# Fitting a Helical Minibinder to an AraC-Type Domain

How do you cover exposed leucines, prolines and a tyrosine while satisfying the charges and backbone groups between them? That was the problem posed by the AraC-type arabinose-binding/dimerisation domain-containing protein of *Dichelobacter nodosus*. Every structure here was computed, so each effect on binding is a prediction rather than a measurement.

Our target: MQHYALDPNALLGGILAEDETQQIVQLALQKGNEIPPYCANAVILLIVFNGRAEIITQQEKYTAAQYDIIRLAANERHRISALEDNTLILAVKQFVAA

Our 80-residue starting binder: NSESKKEEILEEFKEKLEKLADEYVKKNPKLADKAEKVVKSLMNFAKGIINDSDEENVDESMEYEAHLDFLMSLIKTELQ

Co-folded model of the target and the binder:
């Protein structure tokens, strides 16, 4: 059993855990922070624990608030814009097997 | 090899972050603990971006550079 805790006071926070199949990432953002376009060969869940963020893909944009879950397909390009201070998002990446 | 190149990129970025953090700490020594934590957090994020890049993207892509620029902007705001 491995366990991790979010640190809402860390700037961004980064990788909490990773192995060959998964990566767990914390994103702690302040209003106006914009994460540049990104994708990976992984299905990505974005889980909003606090605040609000805009998730922008080539097809659409969505305003995500506390307790929302966004699922991004493998290789779906997206960027993230924090709309509030203290926006805390957990990104869970499930890598696509070769 | 691509792992060696990824390590080189991360080390160069770490040096930039630490140099900038040191400049802020010289102006305000009370930032020393915060600066150390910020550098660790941003390096942790940078590792994720660089390691997720495929071999061709690391050699020729500008995408990871935009992320590193974003991280540089964050440390400047946080330690102001």
């Amino acid at each position: 059993m491995q366990h991790y805790a979010l640190d809402p006071n860390a700037l961004l926070g980064g990788i909490l855990a990773e192995d060959e199949t998964q990566q767990i990432v914390q994103l702690a953002l302040q209003k106006g922070n914009e994460i540049p376009p990104y994708c990976a060969n992984a299905v990505i869940l974005l889980i909003v624990f606090n605040g609000r963020a805009e998730i922008i893909t080539q097809q659409e944009k969505y305003t995500a608030a506390q307790y929302d879950i966004i699922r991004l397909a493998a290789n779906e390009r997206h960027r993230i814009s924090a709309l509030e201070d203290n926006t805390l998002i957990l990104a869970v990446k499930q890598f696509v097997a070769a | 090899n691509s792992e060696s190149k990824k390590e080189e990129i991360l080390e160069e970025f770490k040096e930039k972050l630490e140099k900038l953090a040191d400049e802020y700490v010289k102006k305000n020594p009370k930032l020393a603990d915060k600066a150390e934590k910020v550098v660790k957090s941003l390096m942790n994020f940078a590792k994720g971006i660089i390691n997720d890049s495929d071999e061709e993207n690391v050699d020729e892509s500008m995408e990871y550079e935009a992320h590193l620029d974003f991280l540089m902007s964050l440390i400047k705001t946080e330690l102001q």

Each trial edited the template, meaning the best binder up to that point.

## Phe45 to His

Phe45 to His appeared to impair predicted binding severely. From helix 2, the phenyl ring had rested against target Leu12 and Leu27, and the variant could not be placed reliably. A polar imidazole probably suited those leucines poorly.

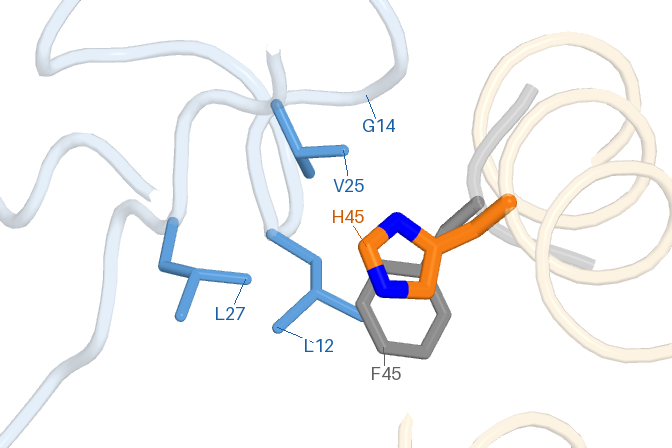
Phe45 to His near target Leu12 and Leu27, with the old side chain gray, the new one orange and the target blue. The close-ups each come from a single predicted structure, whose polar contacts are dashed; only those that persist from model to model count as bonds in the text.

## Ala66 to Gly

The model suggested that Ala66 to Gly left affinity lower than before. The helix 3 methyl had touched target Pro36. The new pose was uncertain, but glycine plausibly cost both that contact and some helix stability.

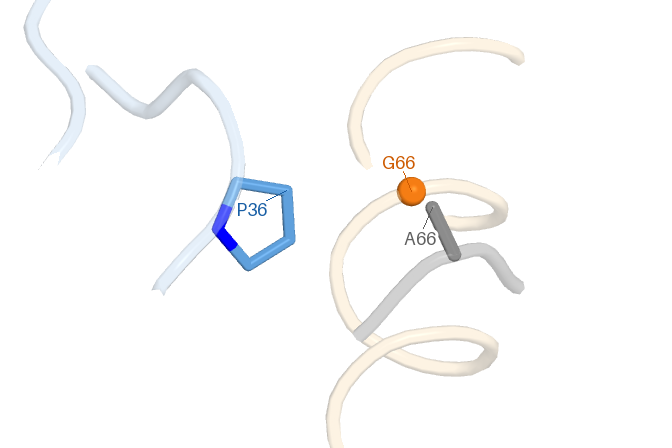
Ala66 to Gly beside target Pro36.

## Asn44 to His

Here Asn44 to His lowered predicted binding sharply. This helix 2 asparagine had lain against target Gly14 and Ile15, hydrogen-bonding to the latter's backbone. No dependable pose emerged; perhaps a rigid ring fitted badly so near the strand.

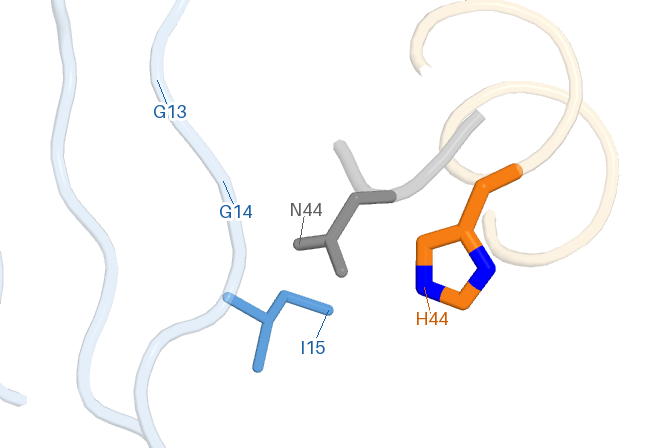
Asn44 to His beside target Gly14 and Ile15.

## Ser41 to Ala, Leu42 to Asn, Leu71 to Val

With Ser41 to Ala, Leu42 to Asn and Leu71 to Val, the result was a much looser predicted binder than the template, with no clear pose. Ser41 and Leu71 had only grazed the target, whereas Leu42 had covered its Leu11 and Leu12. That made the polar asparagine a suspect, though an unproven one.

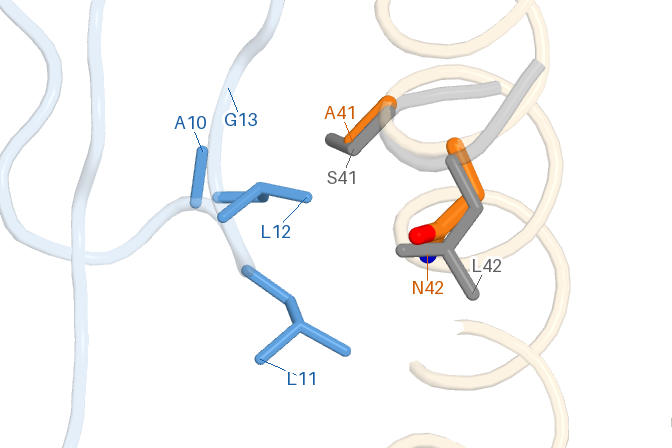
Ser41 to Ala and Leu42 to Asn, overlaid on the template's pose near target Leu11 and Leu12.

## Asn44 to Gln

The predicted verdict on Asn44 to Gln was weaker binding. The amide survived, but an extra methylene may have misaligned it with the backbone of target Ile15. The pose was too doubtful to tell.

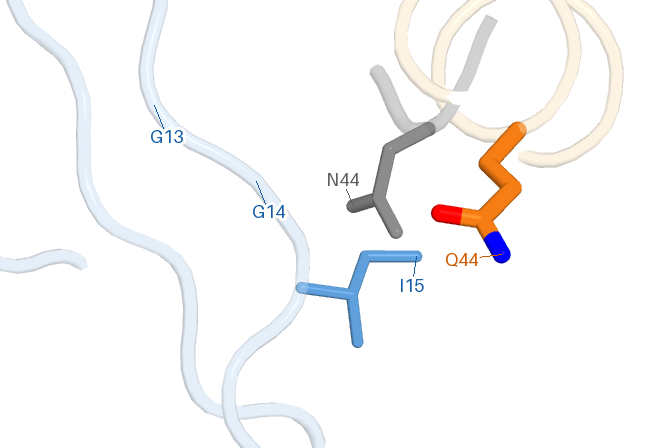
Asn44 to Gln beside target Gly14 and Ile15.

## Val38 to Leu, Asp52 to Tyr, His67 to Leu

Val38 to Leu, Asp52 to Tyr and His67 to Leu appeared to impair predicted binding. Val38 had touched target Leu11, Asp52 had bonded to target Tyr38 and Lys93, and His67 to the target's Pro36 backbone. Crowding or lost polar contacts could explain it, but no trustworthy pose separated them.

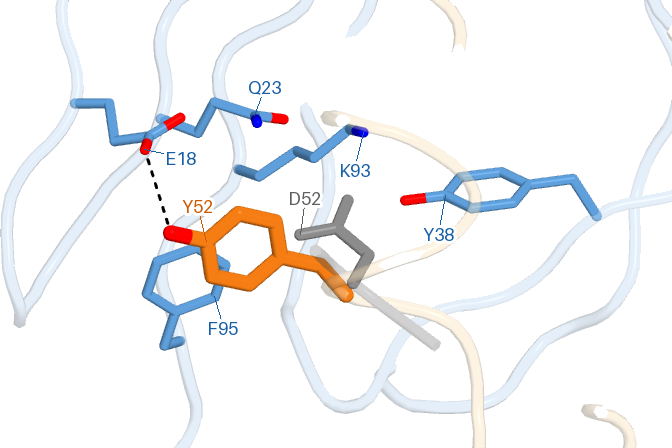
Asp52 to Tyr near target Tyr38, Lys93 and Phe95.

## Lys47 to Glu, Ala66 to Leu, Leu74 to Ile

The model suggested that Lys47 to Glu, Ala66 to Leu and Leu74 to Ile reduced affinity. Lys47 had lacked a lasting contact, while Ala66 and Leu74 had met target Pro36 and Leu12, respectively. Reshaping those contacts may have hurt, but the variant's placement was unresolved.

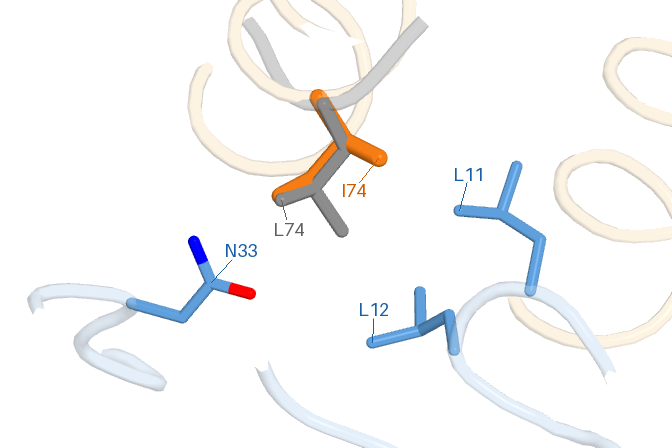
Leu74 to Ile near target Leu11 and Leu12.

## His67 to Tyr

Here His67 to Tyr raised predicted binding and gave us a new template. Histidine had touched target Pro36 and Tyr38, bonding to the Pro36 backbone. Tyrosine lay against target Ile35 and Pro36 and bonded to the backbones of both Pro36 and Pro37. Its longer reach probably helped, even though binder Asn44 lost its backbone bond.

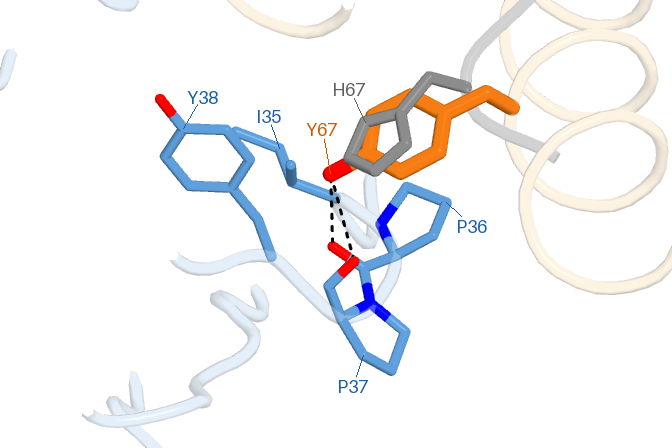
His67 to Tyr beside target Ile35, Pro36 and Pro37.

## Asp52 to Ser

With Asp52 to Ser, we had a much tighter predicted binder, which became the template. At the end of helix 2, serine traded the salt bridge with target Lys93 for a hydrogen bond, still reaching target Tyr38 and Phe95. Asn44 regained its bond and Gly48's backbone engaged target Gln23 and Lys93, although Tyr67 lost its bond to target Pro37. The smaller, neutral side chain may have let the helix sit closer.

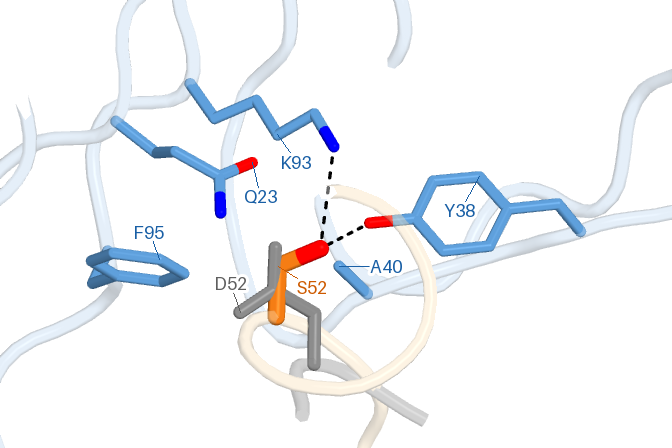
Asp52 to Ser among target Tyr38, Lys93 and Phe95.

## Ile49 to Glu, Glu63 to Asp, Leu71 to Glu

For Ile49 to Glu, Glu63 to Asp and Leu71 to Glu, the predicted verdict was far weaker binding, without a credible pose. Ile49 had leaned on target Tyr38, Glu63 had paired with target Arg77, and Leu71 had brushed target Leu12. Two new charges in greasy surroundings, or the shortened acid, could have been responsible.

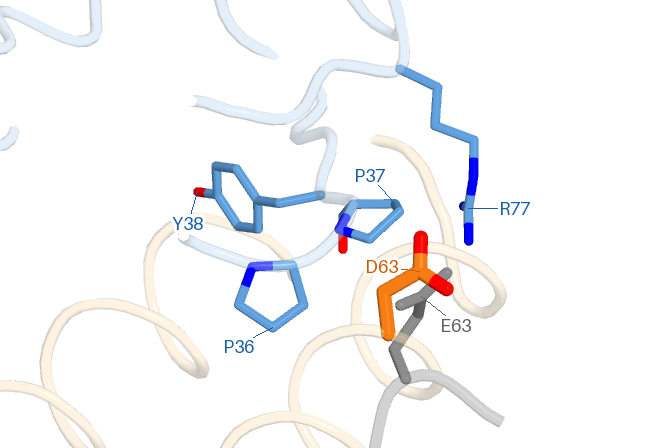
Glu63 to Asp, overlaid on the template's pose near target Pro37 and Arg77.

## Tyr67 to Leu

Tyr67 to Leu appeared to impair predicted binding greatly. Leucine still touched target Pro36 but lost its backbone bond and the contact with target Ile35. Binder Asn44 and Asn51 lost hydrogen bonds too. Hydrophobicity alone seemed a poor substitute for a ring carrying a donor.

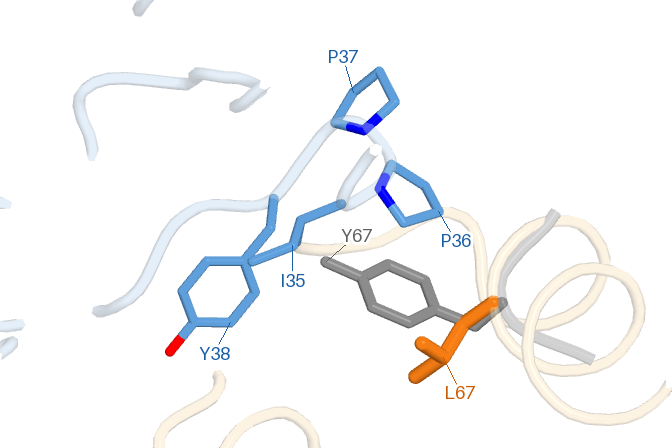
Tyr67 to Leu beside target Ile35 and Pro36.

## Thr77 to Lys

The model suggested that Thr77 to Lys left affinity about where it was. Neither side chain engaged the target consistently from this helix 3 position, and the template stood.

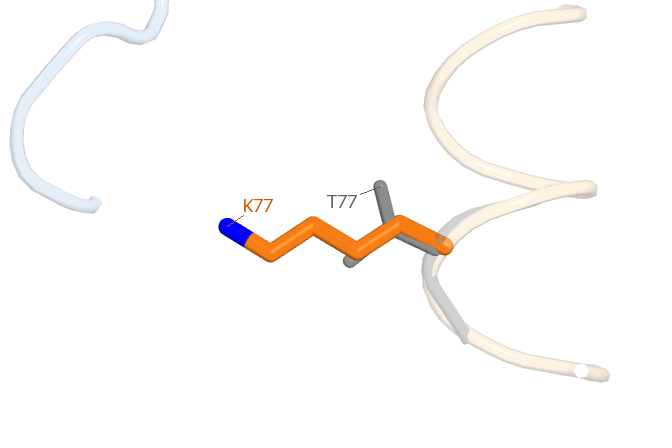
Thr77 to Lys, with no target residue close enough to draw.

## Asn51 to Ser, Ser53 to Ile, Leu74 to Val

Here Asn51 to Ser, Ser53 to Ile and Leu74 to Val raised predicted binding, and all were carried forward. Ser51 kept the hydrogen bond to target Glu18 and added Gln23. Ile53 settled against target Tyr38, which serine had merely skimmed, and Val74 reached target Leu11 as well as Leu12. New backbone bonds formed with target Asn41 and Arg77, while Glu63's salt bridge and Ser52's bond to target Tyr38 disappeared. No single edit could claim the gain.

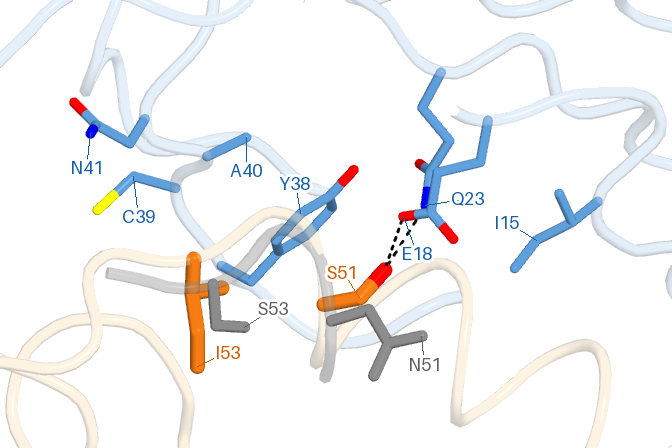
Asn51 to Ser and Ser53 to Ile near target Glu18, Gln23 and Tyr38.

## Leu42 to Met, Ser52 to Met, Ile53 to Pro

Leu42 to Met, Ser52 to Met and Ile53 to Pro made a far looser predicted binder than the template. Met42 still covered target Leu11 and Leu12. Met52, however, lost target Asn41, Lys93 and Phe95, Pro53 left target Tyr38, and Ser51's bonds vanished. The damage therefore seemed to center on the end of helix 2.

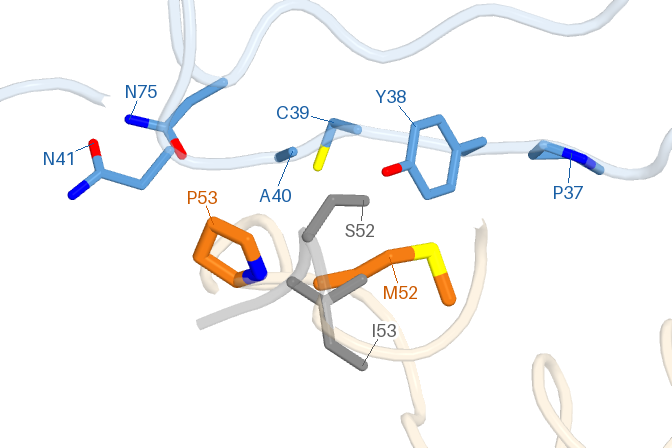
Ser52 to Met and Ile53 to Pro near target Tyr38, Cys39 and Asn41, with the old binder overlaid on the new pose.

## Gly48 to Ala, Met72 to Lys, Thr77 to Lys

The predicted verdict on Gly48 to Ala, Met72 to Lys and Thr77 to Lys was steady binding, so none was kept. Ala48 preserved glycine's backbone bonds and added contacts with target Ile15 and Val25, without evident benefit. Positions 72 and 77 stayed unengaged.

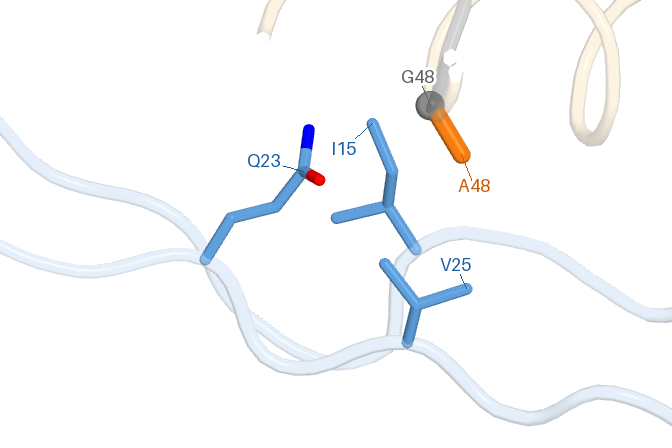
Gly48 to Ala near target Ile15, Gln23 and Val25.

## Ser41 to Asp, Asn44 to Lys, Gly48 to Ala

Ser41 to Asp, Asn44 to Lys and Gly48 to Ala appeared to have no net effect on predicted binding, and the template stayed. Asp41 still touched target Leu11. Lys44 gave up the bond to target Ile15, while Ala48 gained contacts with target Gly14, Ile15 and Val25. Gains may have offset losses, or flexible lysine may simply have moved aside.

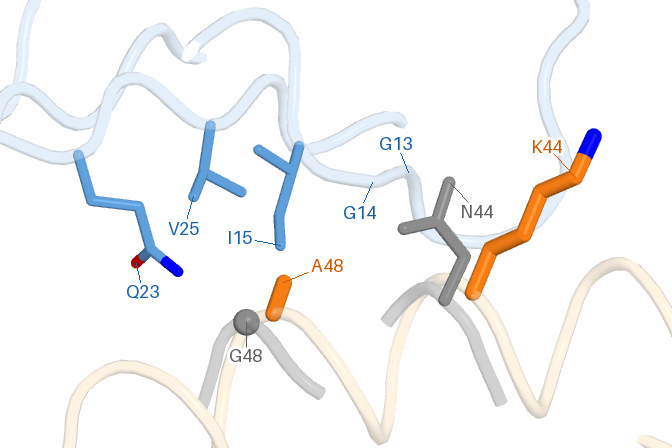
Gly48 to Ala and Asn44 to Lys near target Gly14, Ile15 and Val25.

## Ser41 to Asp

The model suggested that Ser41 to Asp alone left affinity essentially unchanged. Aspartate kept the contact with target Leu11 and added a bond to its backbone, but binder Ser52 lost its bond to target Asn41 amid other small shifts. The edit was not adopted.

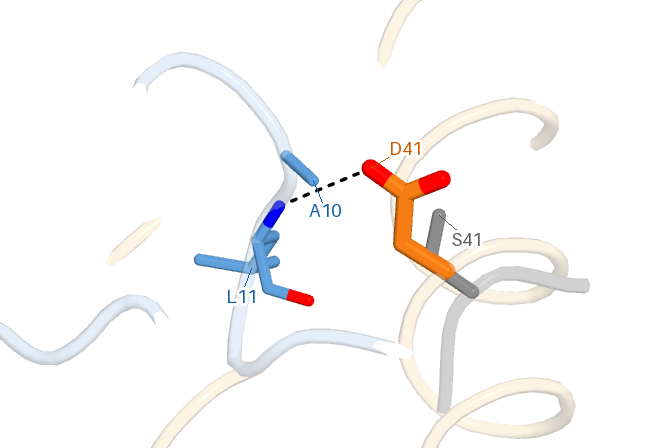
Ser41 to Asp beside target Ala10 and Leu11.

## What this target wanted

The best design combined Asn51 to Ser, Asp52 to Ser, Ser53 to Ile, His67 to Tyr and Leu74 to Val. It was predicted to bind far better than the start, through a confidently modeled interface.

Its sequence: NSESKKEEILEEFKEKLEKLADEYVKKNPKLADKAEKVVKSLMNFAKGIISSIDEENVDESMEYEAYLDFLMSVIKTELQ

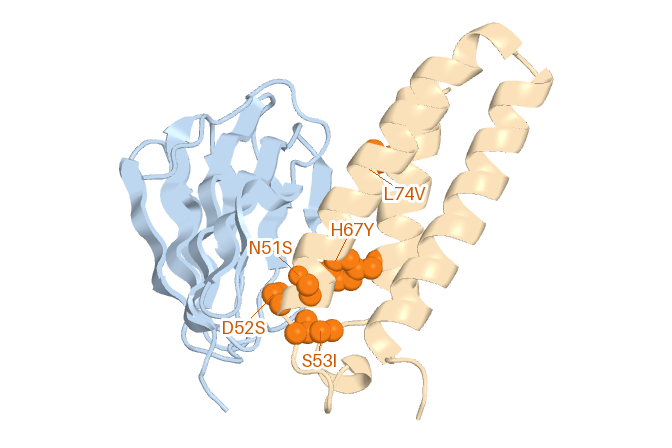
The final complex, with the target pale blue, the binder pale orange and the changed side chains as orange spheres.

The predictions favored hydrophobic cover for target Leu11 and Leu12, supplied by binder Val38, Leu42, Phe45 and Val74. Around target Ile35 to Tyr38, they favored Ala66, Phe70 and a hydrogen-bonding ring at 67, with tyrosine the best tried. Ile49 and Ile53 gave target Tyr38 nonpolar partners.

Near target Glu18, Gln23 and Lys93, small neutral hydrogen bonders fared best, with the clearest evidence for Ser52. Asn44 suited the target's Ile15 backbone, though its bond was not indispensable.

The single edits to avoid were His45, His44, Gln44, Gly66 and Leu67. Bulk at 52, proline at 53 and polar groups at 42 or 49 were also suspect, but were tested only in combinations.